Editing a nanobody against a bacterial response regulator

The target, a bacterial response regulator: MRVFIVEDSEVVRERLITMLSEIKGVEIVGEAENTVEAIKAIREQRPIVVILDLRLTAGNGIEVLKGLRQEQIPAMVIVLTNYPYPQYRKRCMDLGADYFFDKSTGFEKVSQVLKQLIRNS

The starting nanobody, numbered sequentially rather than by an antibody scheme: QVQLQESGGGLVQAGGSLRLSCAASGNISSIRRMGWYRQAPGKEREFVAAIFKSGYTLYADSVKGRFTISRDNAKNTVYLQMNSLKPEDTAVYYCASNLTLYWGQGTQVTVSS

The two are predicted to dock like this:
């Protein structure tokens, strides 16, 4: 299970890496901190799953989602955010996100989704 | 959970057309996207097309312009219209729900030269 992380917070990124490293069958194929870097790297790495923070220091996570779908990239997009407002959820889902999780509870939910995908693959 | 049933595969000459169908049943409300993947003998399974609940569509570069994915919400069915078929399109085609959480059994498409 090839996973890519879009997150500009080093603390959150390290927590994600630690959690994902404990899941048998997960490979972290890259990370990015901004919109342009993320789209380029995801195109090149062709991950199965992208974990996406909506708030990025140099850009907007919704722009990453738009860019991926405009380029016909079929990766599963799991939005993981501190700003789980209903209007952001609706917009992300309409733009082709697969999941939208609040960071406060979302790390476990990401783990559950990945484990289920690995089991069913 | 979700059950998927493919139909419409078969043998066709190069340049011909086929239409695949995938009927979904069970927990329909949980479906966020439906898609098609294919696997040729000795090759890895590859993405073909997807349609999201919103109507947004995605296509692999190799099929873009030739294949069209569509949905009939009344029948809970997704279609793959495959035009201008090539021998390279020969594969087992799998319907999938929510990326790869649920799979159909697959339908064979064979394109003869």

All structures and binding outcomes described here are computed predictions, not measurements.

1. The first variant has serine in place of Phe52, a binder CDR2 residue whose ring rests on the target's Gly96. The complex is likely much looser than with the starting design, and the edit is dropped. No reliable pose emerges. Glycine leaves its backbone exposed to a flat ring, and serine is probably too small to cover it.

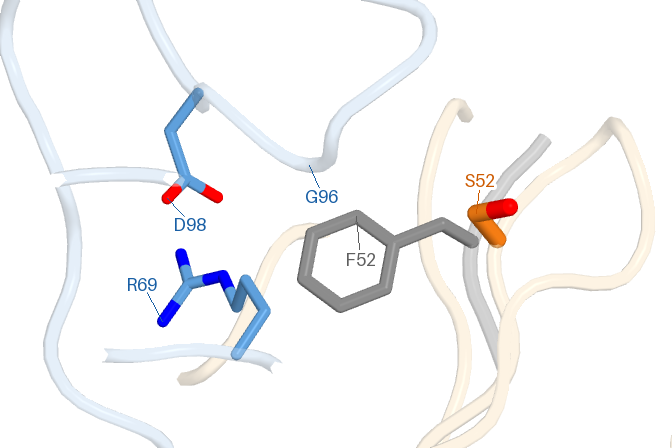
Serine (orange) in place of Phe52 (gray), laid onto the earlier design's pose, with target residues Arg69, Gly96 and Asp98 in blue. The close-ups each come from a single predicted structure, whose polar contacts are dashed; the discussion ignores those that don't recur across predictions.

2. Glutamate goes in place of Leu58, which lies in CDR2 against the target's Arg69, Gln72 and Pro74. The complex is predicted to form far less readily, so leucine stays. The variant cannot be placed with confidence. Burying a carboxylate may cost more than any attraction to Arg69 repays.

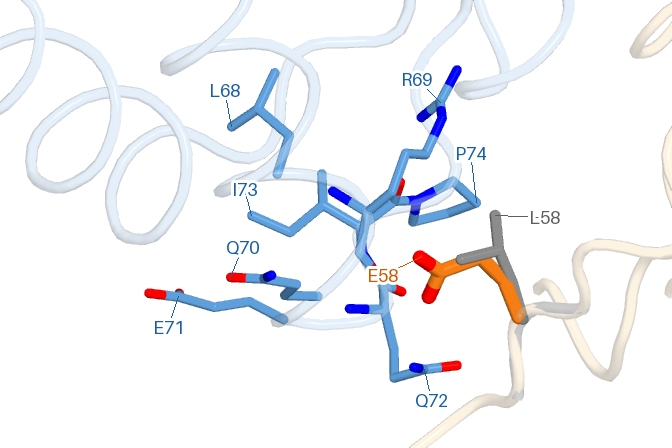
Glutamate in place of Leu58, laid onto the earlier pose near target Arg69, Gln72 and Pro74.

3. In CDR3, Leu101 touches the target's helical Gln116 and Leu117, and its backbone hydrogen-bonds to target Asn120. Aspartate in its place is expected to lower affinity sharply and is not kept. The binding geometry is unresolved, but a short, charged side chain is presumably a poor partner for Leu117.

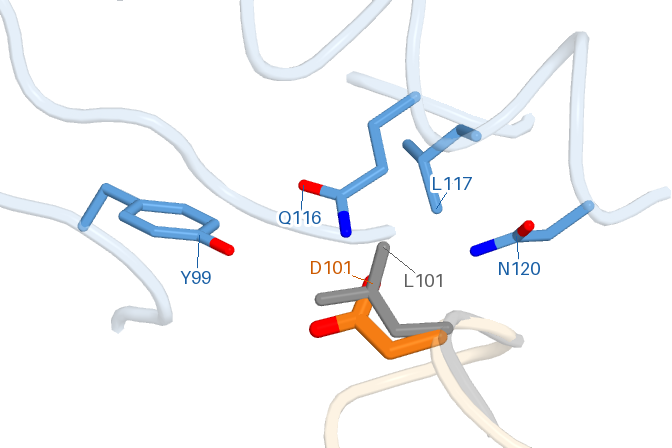
Aspartate in place of Leu101, laid onto the earlier pose near target Gln116, Leu117 and Asn120.

4. In CDR1, Arg32 lies against the target's Met93 and Tyr99 and hydrogen-bonds to the backbone of its Asp98. If asparagine were put in place of Arg32, binding would probably be greatly improved, and this variant becomes the best design so far. Asn32 still touches Met93 and hydrogen-bonds to the target backbone at Met93 and Ala97. A short amide may make such bonds with less loss of freedom than a long, flexible arginine.

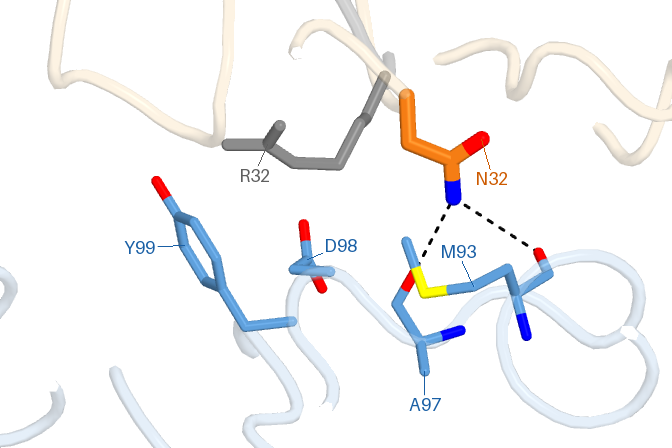
Asparagine in place of Arg32, with target Met93, Ala97, Asp98 and Tyr99.

5. Ser54, in CDR2, touches the target's helical Asp94 and hydrogen-bonds to its backbone. With leucine in place of Ser54, predicted association is strongly disfavored relative to the best design so far, and serine is retained. No dependable pose results. Leucine lacks the hydroxyl for that bond and may also crowd the helix.

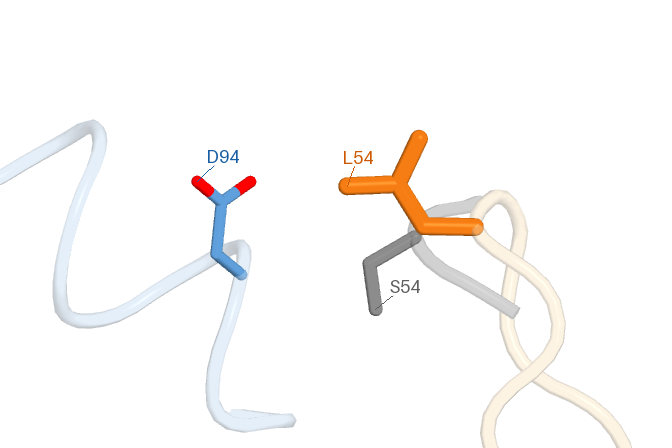
Leucine in place of Ser54, beside target Asp94.

6. The same contact with target Asp94 is edited with tyrosine in place of Ser54. Should this edit be made, recognition is predicted to deteriorate greatly, so it is set aside. Tyr54 touches the target's Met93 and Asp94 but loses the backbone bond, while the binder's Asn32 trades its bond to target Ala97 for one to Asp98. Tyrosine's hydroxyl probably sits too far out to do serine's job.

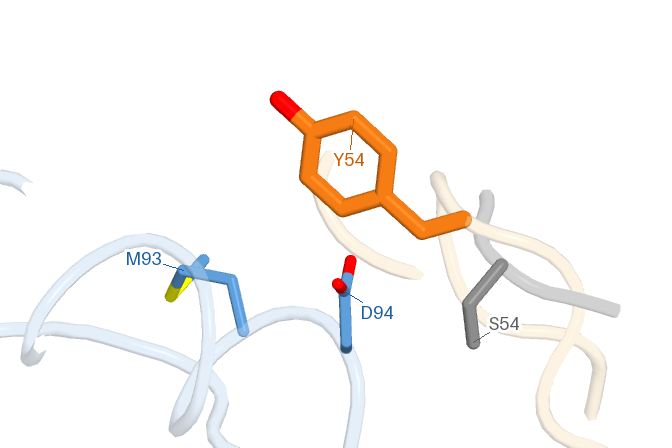
Tyrosine in place of Ser54, with target Met93 and Asp94.

7. Glutamine in place of Phe52 puts an amide where the ring meets target Gly96. The complex is likely far looser than with the best design so far, and phenylalanine stays. The variant has no well-defined placement. Since glutamine is larger than serine, length alone seems unable to replace a broad, nonpolar face.

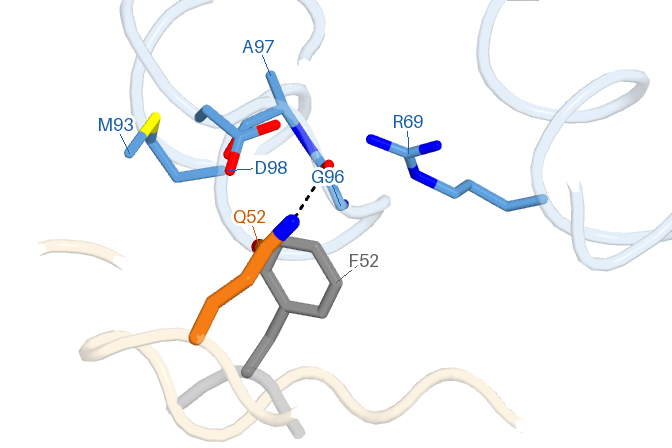
Glutamine in place of Phe52, with target Arg69, Met93, Gly96 and Asp98.

8. Tyr56, in CDR2, leans on the target's Arg69 and hydrogen-bonds to the target backbone at Arg69 and Gln70. With leucine in place of Tyr56, the complex is predicted to form much more readily, and the edit is carried forward alongside Asn32. Leu56 gives up both bonds but still touches Arg69, and the binder's Lys64 now reaches target Gln72. Leucine may fit the hydrocarbon stem of arginine better, and the lost bonds may have offered little over bonds to water.

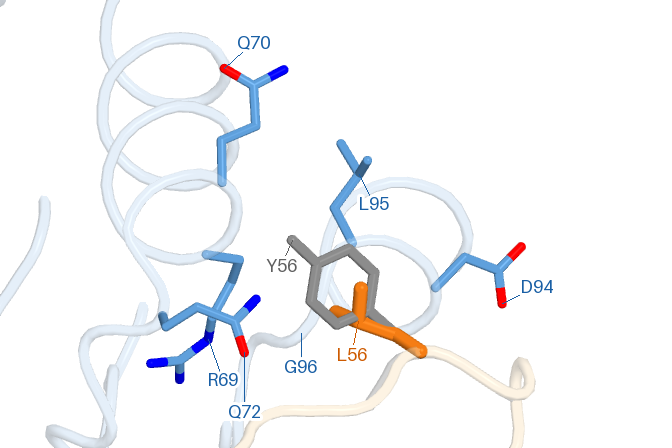
Leucine in place of Tyr56, with target Arg69, Gln70 and Gln72.

9. Leucine in place of Phe52 exchanges the ring over target Gly96 for a branched hydrocarbon. The edit is expected to lower affinity substantially and is discarded. Leu52 still meets Gly96, but the binder's Asn32 loses its hold on target Met93 and Ala97, bonding to the Asp98 backbone instead. Binder Trp103 gains a bond to the target backbone at Asn120. Hydrophobicity alone appears insufficient, and the flat ring may help seat the neighboring loop.

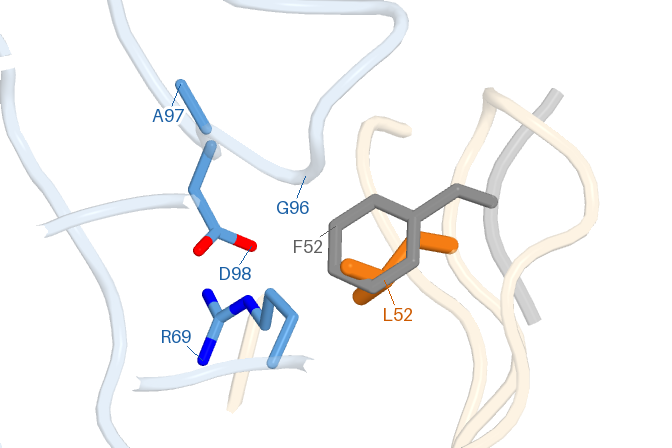
Leucine in place of Phe52, with target Arg69, Gly96, Ala97 and Asp98.

10. Tyr102, in CDR3, has no consistent contact with the target. If isoleucine were put in its place, binding would probably be compromised, so tyrosine remains. Ile102 grazes target Asn120, and the binder's Asn98 gains contacts with target Asp98 and Tyr99. However, binder residues Arg33, Leu99 and Leu101 lose contacts with target Ala75, Met76 and Gln116, respectively. Isoleucine branches close to the backbone and may reshape the loop.

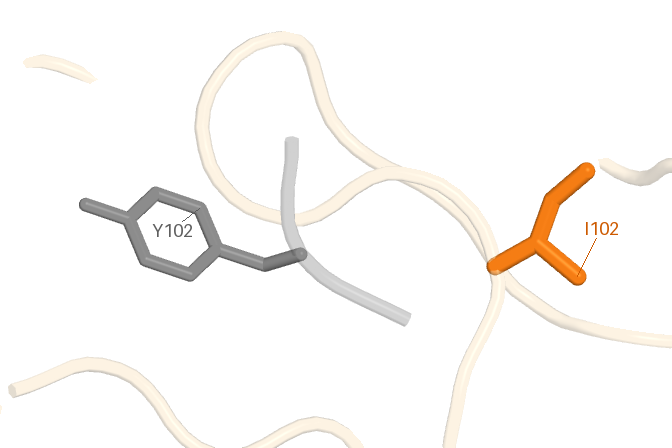
Isoleucine in place of Tyr102, with the old binder laid onto the new pose.

11. The binder's Leu99, in CDR3, sits against the target's Met76 and Leu117. With phenylalanine in place of Leu99, predicted association is favored over the best design so far, and the edit joins Asn32 and Leu56. Phe99 keeps both contacts and also reaches target Ile48 and Ala75. The larger ring probably fills this hydrophobic patch more completely.

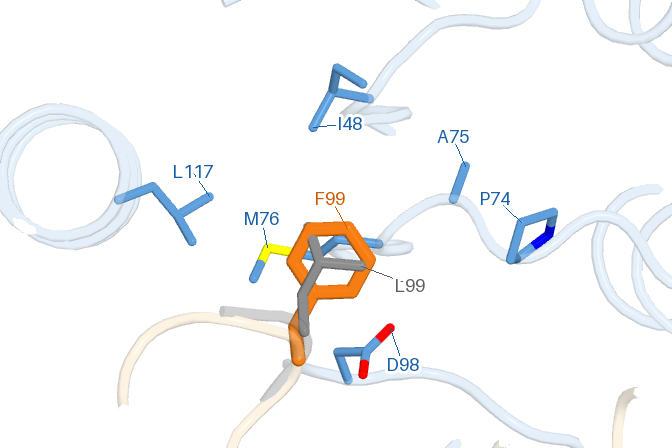
Phenylalanine in place of Leu99, with target Ile48, Ala75, Met76 and Leu117.

12. Leu58 of the binder now touches the target's Arg69 and Gln72. Should tyrosine be put in its place, recognition is expected to deteriorate markedly, so leucine is kept. Tyr58 touches only Gln72. The binder also loses the contacts of Phe47 with target Pro74 and Phe99 with target Ala75, along with Tyr59's backbone bond to Gln72. The bulkier ring may push the binder off this target loop.

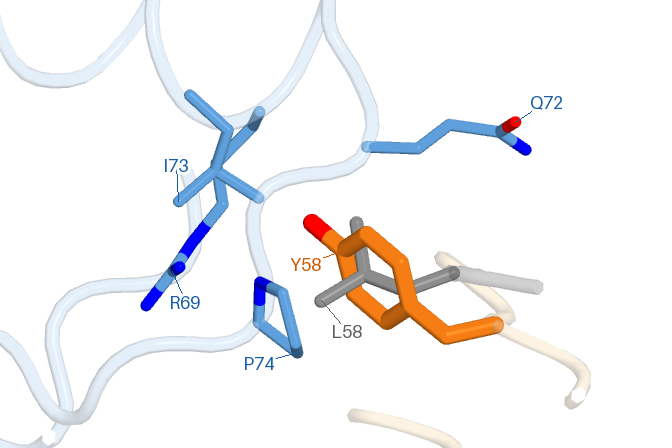
Tyrosine in place of Leu58, with target Arg69, Gln72, Ile73 and Pro74.

13. Valine goes in place of Tyr59, a CDR2 residue whose backbone hydrogen-bonds to target Gln72. The complex is likely about as tight as with the best design so far, which stays unchanged. Val59 makes the same bond, presumably because a main-chain interaction depends little on this side chain.

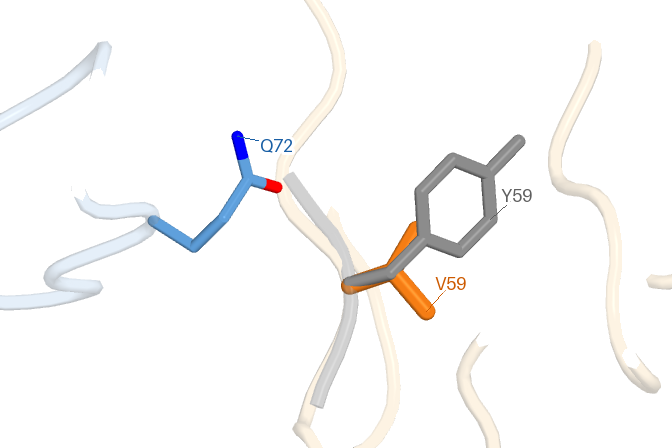
Valine in place of Tyr59, beside target Gln72.

14. In the best design so far, Tyr102 just brushes the target's Gln116. With histidine in its place, the complex is predicted to form about as readily, and the edit is not adopted. His102 has no persistent target contact, suggesting that the light touch contributes little.

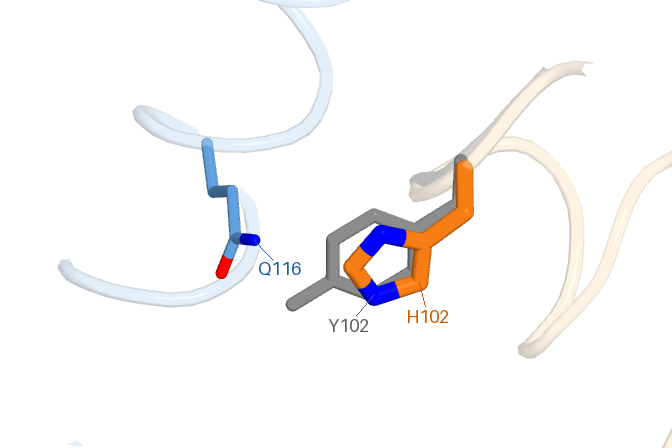
Histidine in place of Tyr102, near target Gln116.

15. Phenylalanine in place of Tyr102 removes only the hydroxyl from the residue that skims target Gln116. The edit is expected to leave affinity essentially intact, and tyrosine stays. Phe102 makes the same glancing contact. Set beside the histidine and isoleucine variants, this suggests that a ring here serves the loop's shape more than the interface.

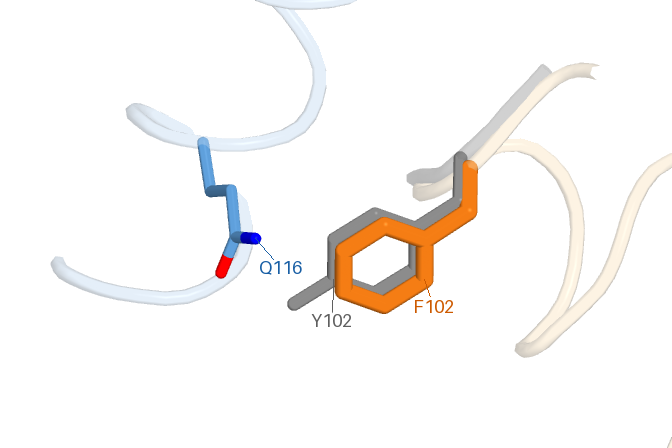
Phenylalanine in place of Tyr102, near target Gln116.

16. Arg33, in CDR1, forms a salt bridge with target Asp98 and hydrogen-bonds to the backbone of target Pro74, close to the target's like-charged Arg69. If lysine were put in place of Arg33, binding would probably be severely compromised, so arginine is retained. Lys33 keeps the salt bridge and remains near Arg69, but the backbone bond disappears and the binder shifts. Arginine's forked guanidinium group can apparently hold both partners where lysine's single amine cannot.

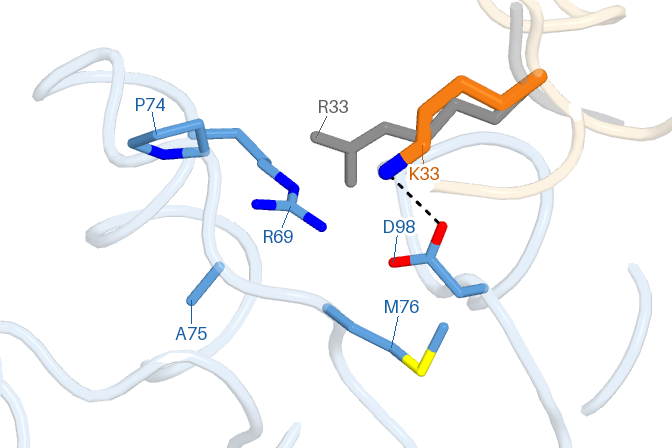
Lysine in place of Arg33, with target Arg69, Pro74 and Asp98.

17. Leucine in place of Ser54 recurs, now in a binder carrying Leu56 and Phe99, where serine still bonds to the backbone of target Asp94. Predicted association is strongly disfavored relative to the best design so far, and serine stays. Again no trustworthy pose is found, so the intervening edits do not seem to relax the preference for a small hydrogen-bonding residue.

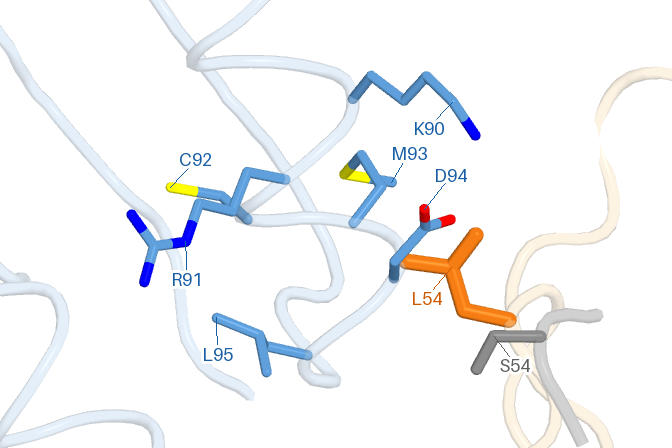
Leucine in place of Ser54, laid onto the earlier pose beside target Lys90 through Leu95.

18. Isoleucine in place of Arg33 sets a hydrocarbon where the binder engages target Asp98 and Pro74. Should this edit be made, recognition is predicted to deteriorate steeply, and it is not carried forward. The variant's position on the target is uncertain. Isoleucine's side chain can supply neither the salt bridge nor the hydrogen bond, which probably leaves Asp98 without a partner for its charge.

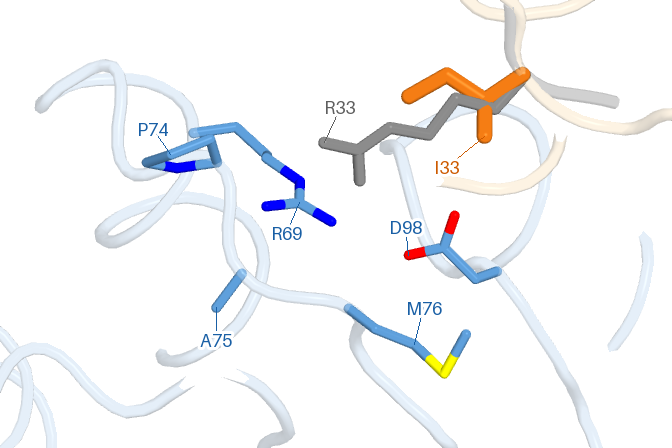
Isoleucine in place of Arg33, laid onto the earlier pose near target Arg69, Pro74 and Asp98.

19. Valine in place of Leu101 shortens the binder side chain lying on target Gln116 and Leu117. The complex is likely much looser than with the best design so far, and leucine remains. Val101 touches the same residues and keeps its backbone bond to target Asn120, so the contacts do not explain the result. Leucine's longer reach may simply give a closer fit.

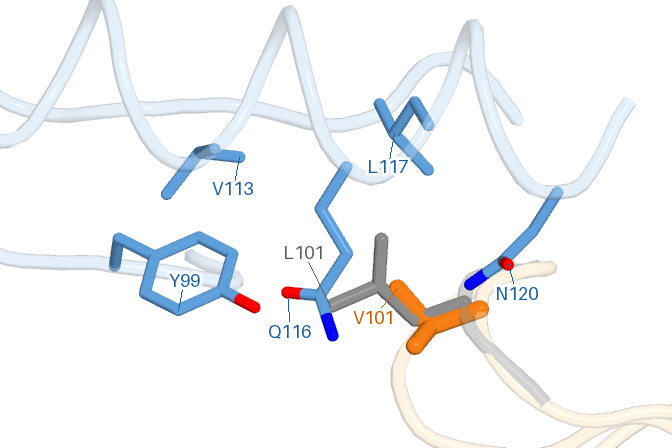
Valine in place of Leu101, with target Val113, Gln116, Leu117 and Asn120.

The best design overall carries asparagine in place of Arg32, leucine in place of Tyr56 and phenylalanine in place of Leu99. It is predicted to bind far better than the starting nanobody, and its interface is modelled with confidence.

Its sequence: QVQLQESGGGLVQAGGSLRLSCAASGNISSINRMGWYRQAPGKEREFVAAIFKSGLTLYADSVKGRFTISRDNAKNTVYLQMNSLKPEDTAVYYCASNFTLYWGQGTQVTVSS

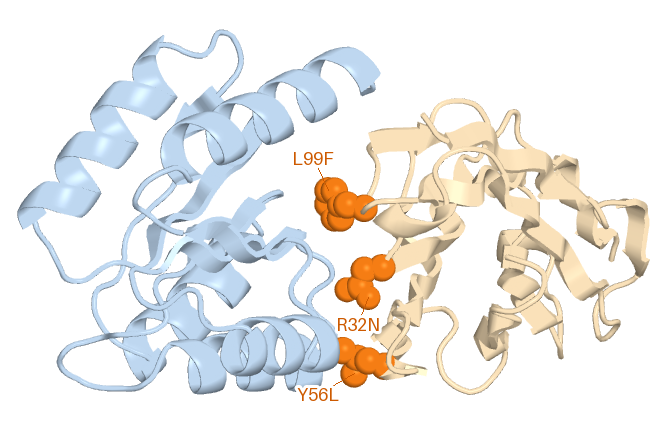
The whole final complex, with the target pale blue, the binder pale orange and the changed side chains Asn32, Leu56 and Phe99 as orange spheres.

Against this target, the predictions favor a binder with precisely placed polar groups, several of them directed at the target's backbone. Arginine at binder position 33 links target Asp98 and Pro74, asparagine at 32 meets target Met93 and Ala97, and serine at 54 bonds to target Asp94. Around these, the predictions favor nonpolar side chains of particular shapes: phenylalanine at 52 over target Gly96, leucines at 56 and 58 along target Arg69, phenylalanine at 99 among target Ile48, Ala75, Met76 and Leu117, and leucine at 101 against target Gln116 and Leu117. The binder's framework residues Phe47 and Trp103 also make contact, though their importance is untested.

There is some latitude at binder position 59, which acts through its backbone, and at 102, where each ring tried is tolerated but isoleucine is not. The predictions argue against losing the ring at 52, adding bulk at 54, putting glutamate or tyrosine at 58, shortening 101 to aspartate or valine, and replacing Arg33, even with a residue of the same charge.